Student: The binder covers a surface of strands, loops and a short helix on a DUF6881 domain-containing protein from Gammaproteobacteria.

The target sequence is: MKYIDVTWNHESSVYPIRLVSEVGADNFEIRKLEFFSDGTVGIATSNQSSKTTLLGTDVVPSIEEINSDPLFFAKVITQQEFDKLWEIHVVNGI

The starting minibinder, 65 residues long, is: DEERERRREKLRALLEFVRENPPEFREDGGDSEETYARLLAYAPELGLSATDFLRVRAFVRSLSQ

Here is the predicted structure of the unmutated complex.
């Protein structure tokens, strides 16, 4: 398991400004949180999703690949950091 | 699930199209603002997730080599 936190610099209200993802050993996204500029949070798993938030359908690129585009800033985070966000926004935000 | 497979097929078709029609790149290896704007405009029409867009961007950036 790998956990990534991606900041996306843009001015659109359609796309999140931050994505936080749990990525499996096969590099497919398993769970995610999307943070939007208006403060809403979208979530997705294999069997649950908020309105417009969907899991990626193919391999998630590496940190290095994402960061090759200056509009993105991606970093590795811990499982503890991911689980904390998940608890706040999914478990407690039902 | 069938919707997810359909979205994956669209994503892979887009990647193949970009591979066969590589965008113009600036001298610093960055792609043009036009390429980024076109991709950002097409992603919702294809039903691509934000994570799928990361994959498209990484692929486009890899072509600048």

Tutor: That surface mixes hydrophobic target residues, such as W8, L19, I66 and F72, with acidic ones and a loop through G56, T57 and D58. The structures and binding effects, however plausible, are computed rather than measured. Each step mutates the incumbent, the best binder so far, and is judged against it.

Student: Suppose the binder takes R to W at position 8, L to I at position 54 and R to P at position 55. On the target, the old residues respectively touch T57; a pocket of V6, P61, I66 and F72; and D58 and P61. What happens to binding?

Tutor: It probably weakens greatly, and no reliable bound arrangement emerges. Proline may disrupt the binder's third helix, though the mutations cannot be judged separately.

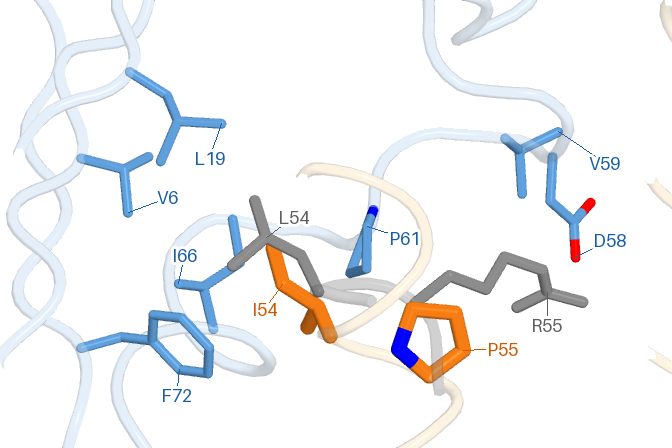
L to I at position 54 and R to P at position 55 near target D58, P61 and F72, with old side chains gray, new ones orange and target residues blue. Each close-up shows one of several predicted models, with close polar atoms joined by dashes; the text goes by what most predictions agree on, which may be fewer bonds.

Student: Binder Y36 hydrogen-bonds to target W8, binder A43 grazes target Y15, and binder S49 rests on target L54. Do Y to W at position 36, A to S at position 43 and S to F at position 49 compromise recognition?

Tutor: Yes, predicted recognition is severely compromised. The binder's placement becomes uncertain, perhaps because the larger rings do not fit.

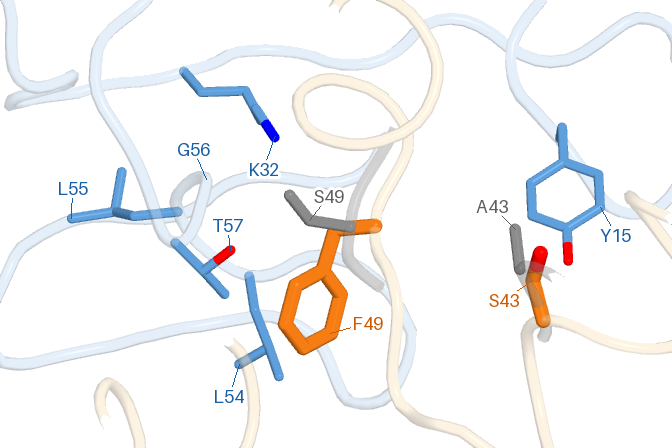
S to F at position 49 and A to S at position 43, near target Y15 and L54.

Student: Assume R to P at position 8, Y to R at position 36 and L to K at position 40. The originals respectively meet target T57, W8 and L71, and W8 and Y15. Is binding predicted to drop?

Tutor: Yes, it is predicted to drop. Binder P8 loses the hydrogen bond to target T57, binder R36 finds no lasting partner, and binder K40 only brushes target Y15. Charged side chains probably suit this aromatic patch poorly, and proline may disturb the first helix.

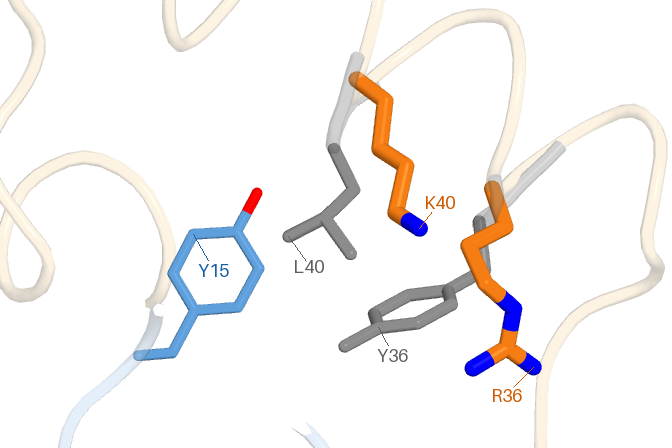
L to K at position 40 and Y to R at position 36 with target Y15, the old binder overlaid on the new pose.

Student: Binder F17 has no stable target contact, binder A50 touches target P16 and L19, and binder R57 meets target F72 and forms a salt bridge with target D69. Do F to E at position 17, A to N at position 50 and R to M at position 57 weaken or strengthen binding?

Tutor: Neither; predicted binding is about steady. Binder N50 hydrogen-bonds to target E34, while binder E17 stays uninvolved. Binder M57 keeps target F72, and binder R61 takes over the salt bridge, so gains and losses may cancel. The incumbent stays.

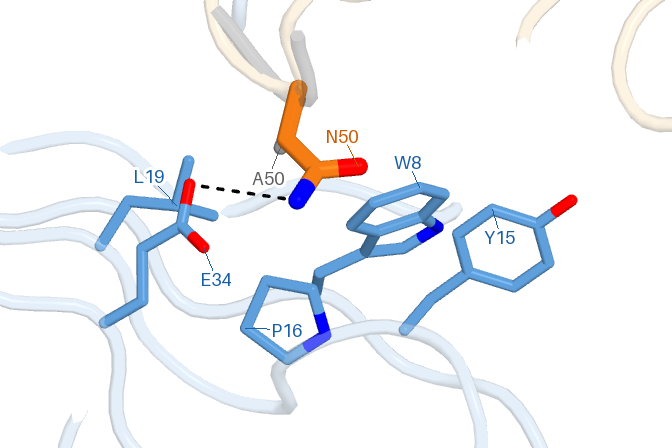
A to N at position 50, near target W8, P16 and E34.

Student: Does A to D at position 50 alone, replacing that alanine beside target P16 and L19, favor binding or disfavor it?

Tutor: It disfavors it, by prediction. The aspartate lies against target W8, P16 and E34, and in this background repulsion from E34 plausibly outweighs any packing benefit.

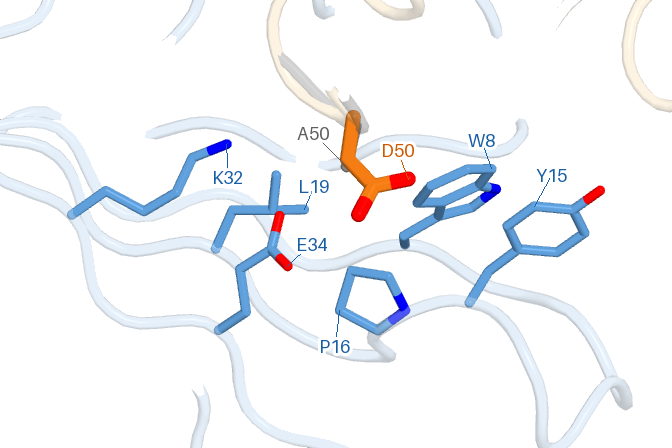
A to D at position 50, near target W8, P16 and E34.

Student: Binder F53 touches target W8, binder L54 occupies the hydrophobic pocket, and binder R55 lies along target D58 and P61. True or false: F to D at position 53, L to M at position 54 and R to N at position 55 would favor binding.

Tutor: False; they are expected to disfavor it. There is no dependable pose to inspect, but trading an aromatic ring for a charge beside target W8 is a plausible cost.

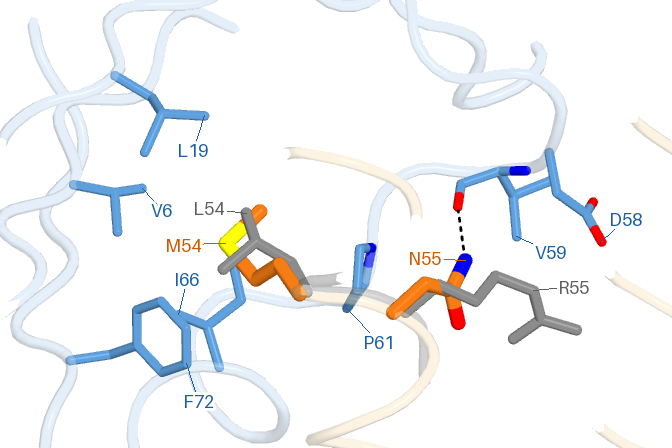
L to M at position 54 and R to N at position 55, near target D58, I66 and F72.

Student: Binder R61 touches target S68 and D69, hydrogen-bonding to the S68 backbone. Suppose we introduce R to M at position 61. What happens?

Tutor: Predicted binding improves, and this becomes the incumbent. Methionine keeps both neighbors without the hydrogen bond. Packing may be enough here, though the contacts do not explain the gain.

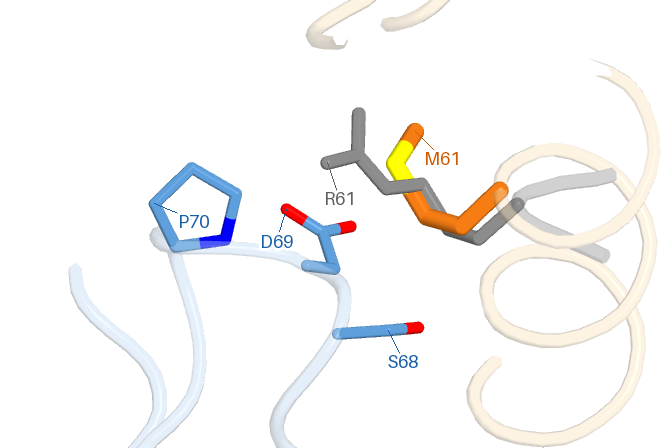
R to M at position 61, beside target S68 and D69.

Student: Do Y to L at position 36, S to V at position 49 and L to Y at position 54 compromise recognition? The originals respectively touch target W8 and L71, target L54, and the pocket.

Tutor: Yes, modelled recognition suffers greatly. Binder V49 adds target G56 and binder Y54 reaches more of the pocket, but binder L36 disengages and binder A58 leaves target P61 and E65. The bulky tyrosine may wedge the third helix away, and losing the hydrogen bond to target W8 may also hurt.

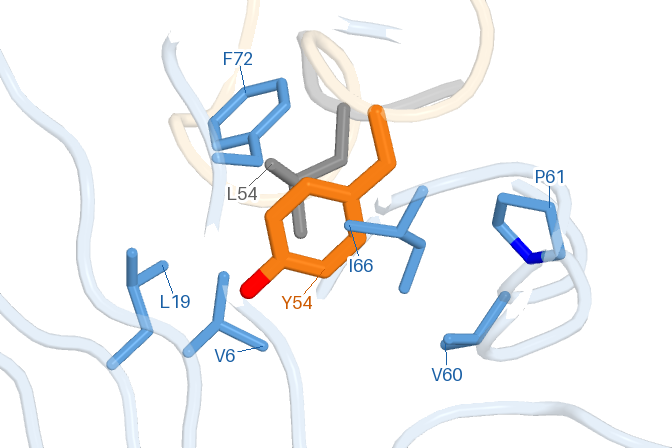
L to Y at position 54, among target V6, L19, I66 and F72.

Student: Assume G to P at position 29, in a binder loop with no persistent target contact. Is binding predicted to drop?

Tutor: Yes, a drop is predicted. Proline also stays off the target, yet binder Y36 loses its hydrogen bond to target W8. A stiffer loop may shift the helix that follows.

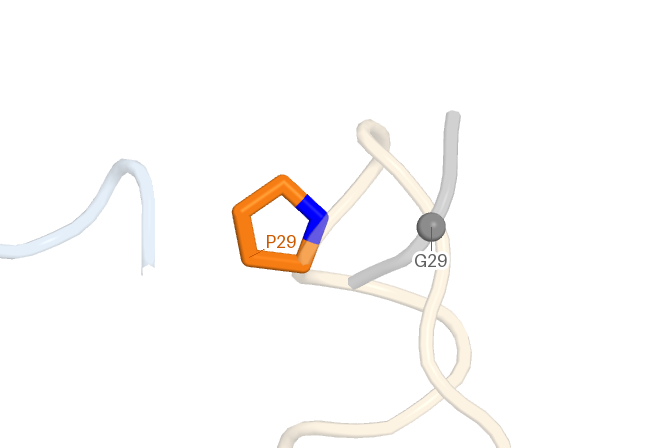
G to P at position 29, with the old binder overlaid on the new pose.

Student: Binder R4 meets target G56 and T57, binder P44 touches target Y15, and binder L54 touches target V6, I66 and F72. Do R to Y at position 4, P to A at position 44 and L to I at position 54 weaken or strengthen binding?

Tutor: They greatly strengthen predicted binding, and all are carried forward. Binder Y4 and A44 keep target T57 and Y15 respectively, while binder I54 sits against target L19, I66 and F72. Binder R7 gains a hydrogen bond to the target L55 backbone. Alanine may steady the second helix and isoleucine may suit the pocket's shape, but no mutation can take sole credit.

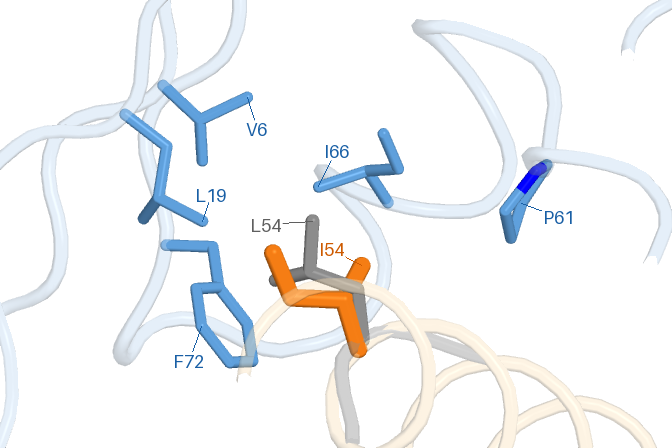
L to I at position 54, among target L19, I66 and F72.

Student: Binder Y36 and F53 both meet target W8, and binder S49 meets target L54. Do Y to F at position 36, S to T at position 49 and F to M at position 53 favor binding or disfavor it?

Tutor: They strongly disfavor it in the prediction. Binder F36 and M53 still touch target W8, and binder T49 keeps its partner. Phenylalanine, however, lacks the hydroxyl for tyrosine's hydrogen bond, which may be part of the loss.

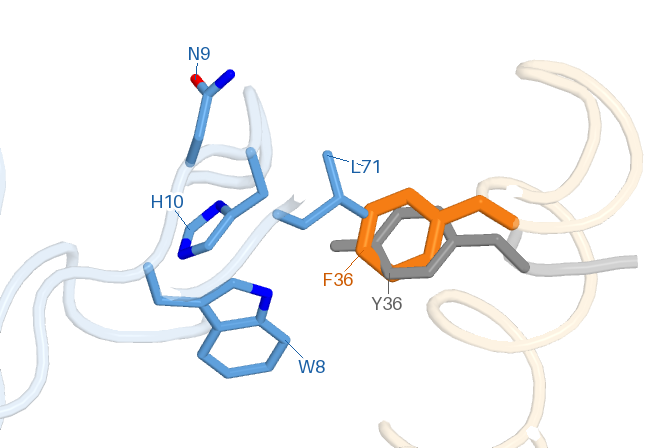
Y to F at position 36, near target W8, H10 and L71.

Student: Binder D1 and Y42 have no regular target partners, while binder A50 touches target P16 and L19. True or false: relative to the incumbent, D to S at position 1, Y to K at position 42 and A to D at position 50 would favor binding.

Tutor: True, as computed, and this is the new incumbent. Binder R8 and R55 gain hydrogen bonds to the backbone of target T57 and V59 respectively. Binder D50 again sits near the like charge of target E34. Since it hurts alone in the starting design, its companions or the changed background may compensate.

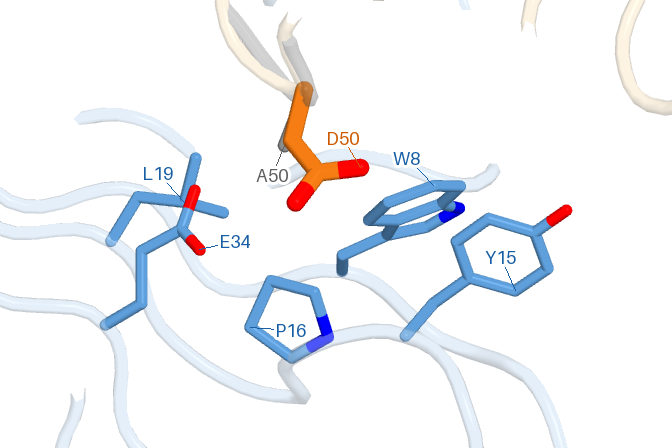
A to D at position 50, near target W8, L19 and E34.

Student: Suppose we introduce S to T at position 49, F to Y at position 53 and A to E at position 58. The originals respectively touch target L54, W8 and F72, and P61 and E65. What happens to binding?

Tutor: It is expected to weaken sharply, leaving no trustworthy pose. Glutamate may be repelled by target E65, and the added hydroxyl may sit poorly among the target's rings.

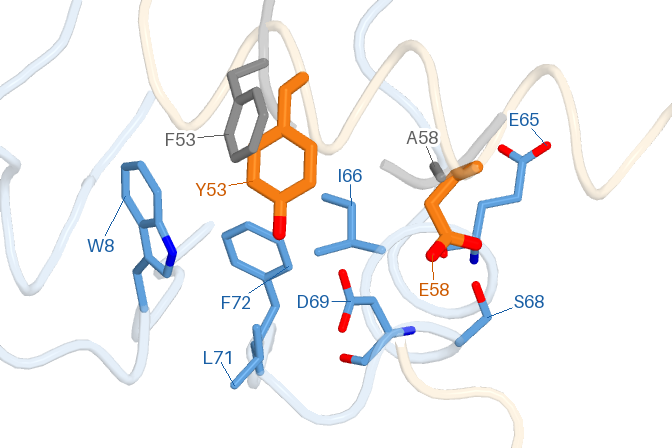
A to E at position 58 and F to Y at position 53 near target W8, E65 and F72, the variant overlaid on the earlier pose.

Student: Binder D52 rests on target G56 and hydrogen-bonds to the backbone and side chain of target T57. Does D to S at position 52 compromise recognition?

Tutor: Yes, predicted recognition is badly compromised, and the binder has no convincing placement. Serine is probably too short to reproduce the carboxylate's hold on that loop.

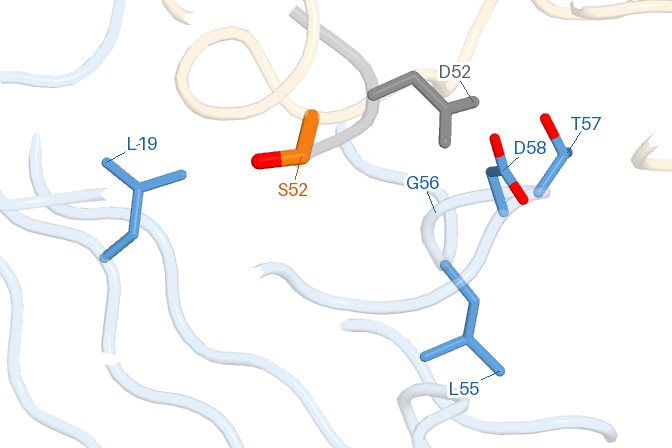
D to S at position 52, beside target G56, T57 and D58.

Student: Binder S49 touches target L54, binder T51 hydrogen-bonds to target E29 and K32, and binder D52 holds target T57. Assume S to M at position 49, T to H at position 51 and D to H at position 52. Is binding predicted to drop?

Tutor: Yes, it is predicted to drop steeply, with the complex left uncertain. Larger side chains likely crowd this close network of hydrogen bonds.

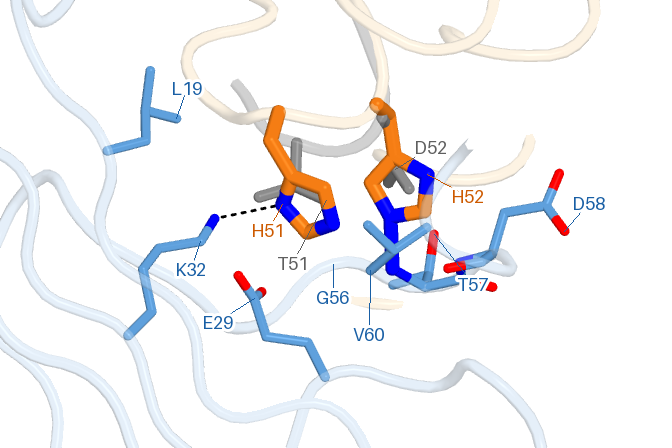
T to H at position 51 and D to H at position 52, near target E29, K32 and T57.

Student: Binder R8 lies against target F28 and T57, hydrogen-bonding to the T57 backbone. Does R to T at position 8 weaken or strengthen binding?

Tutor: It greatly weakens predicted binding. Threonine only skims target T57, and binder R12 loses its salt bridge to target D58. Arginine's reach probably helps seat the first helix.

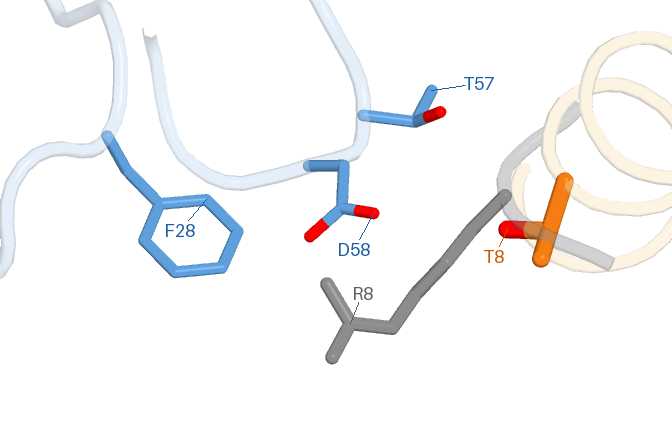
R to T at position 8, near target F28, T57 and D58.

Student: Which design comes out best?

Tutor: The incumbent from the twelfth step, predicted to bind far better than the start. Its new residues are S1, Y4, K42, A44, D50, I54 and M61.

Its sequence is: SEEYERRREKLRALLEFVRENPPEFREDGGDSEETYARLLAKAAELGLSDTDFIRVRAFVMSLSQ

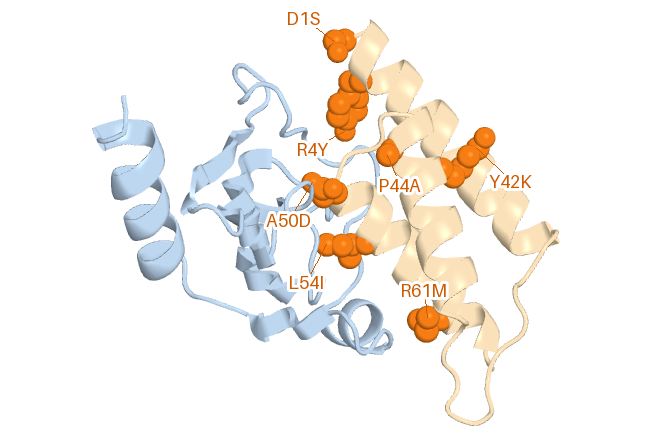
The whole final complex, target pale blue and binder pale orange, with side chains that differ from the start as orange spheres.

Student: What does this target want from a binder?

Tutor: The predictions favor a polar grip on the target loop around T57. Single mutations support aspartate at binder position 52 and a long arginine at 8. Nearby, binder T51 hydrogen-bonds to target E29 and K32, while binder R12 and R55 pair with target D58.

They also favor methionine over arginine at binder position 61. Grouped mutations suggest, less firmly, a hydrogen-bonding tyrosine at 36, leucine at 40 and phenylalanine at 53 around target W8, with isoleucine at binder position 54 in the pocket and small residues at 49 and 58.

They discourage new prolines in the binder's contacting helices or at its position 29, charges in place of its hydrophobic contacts with target W8, and extra bulk where it lies closest to the target.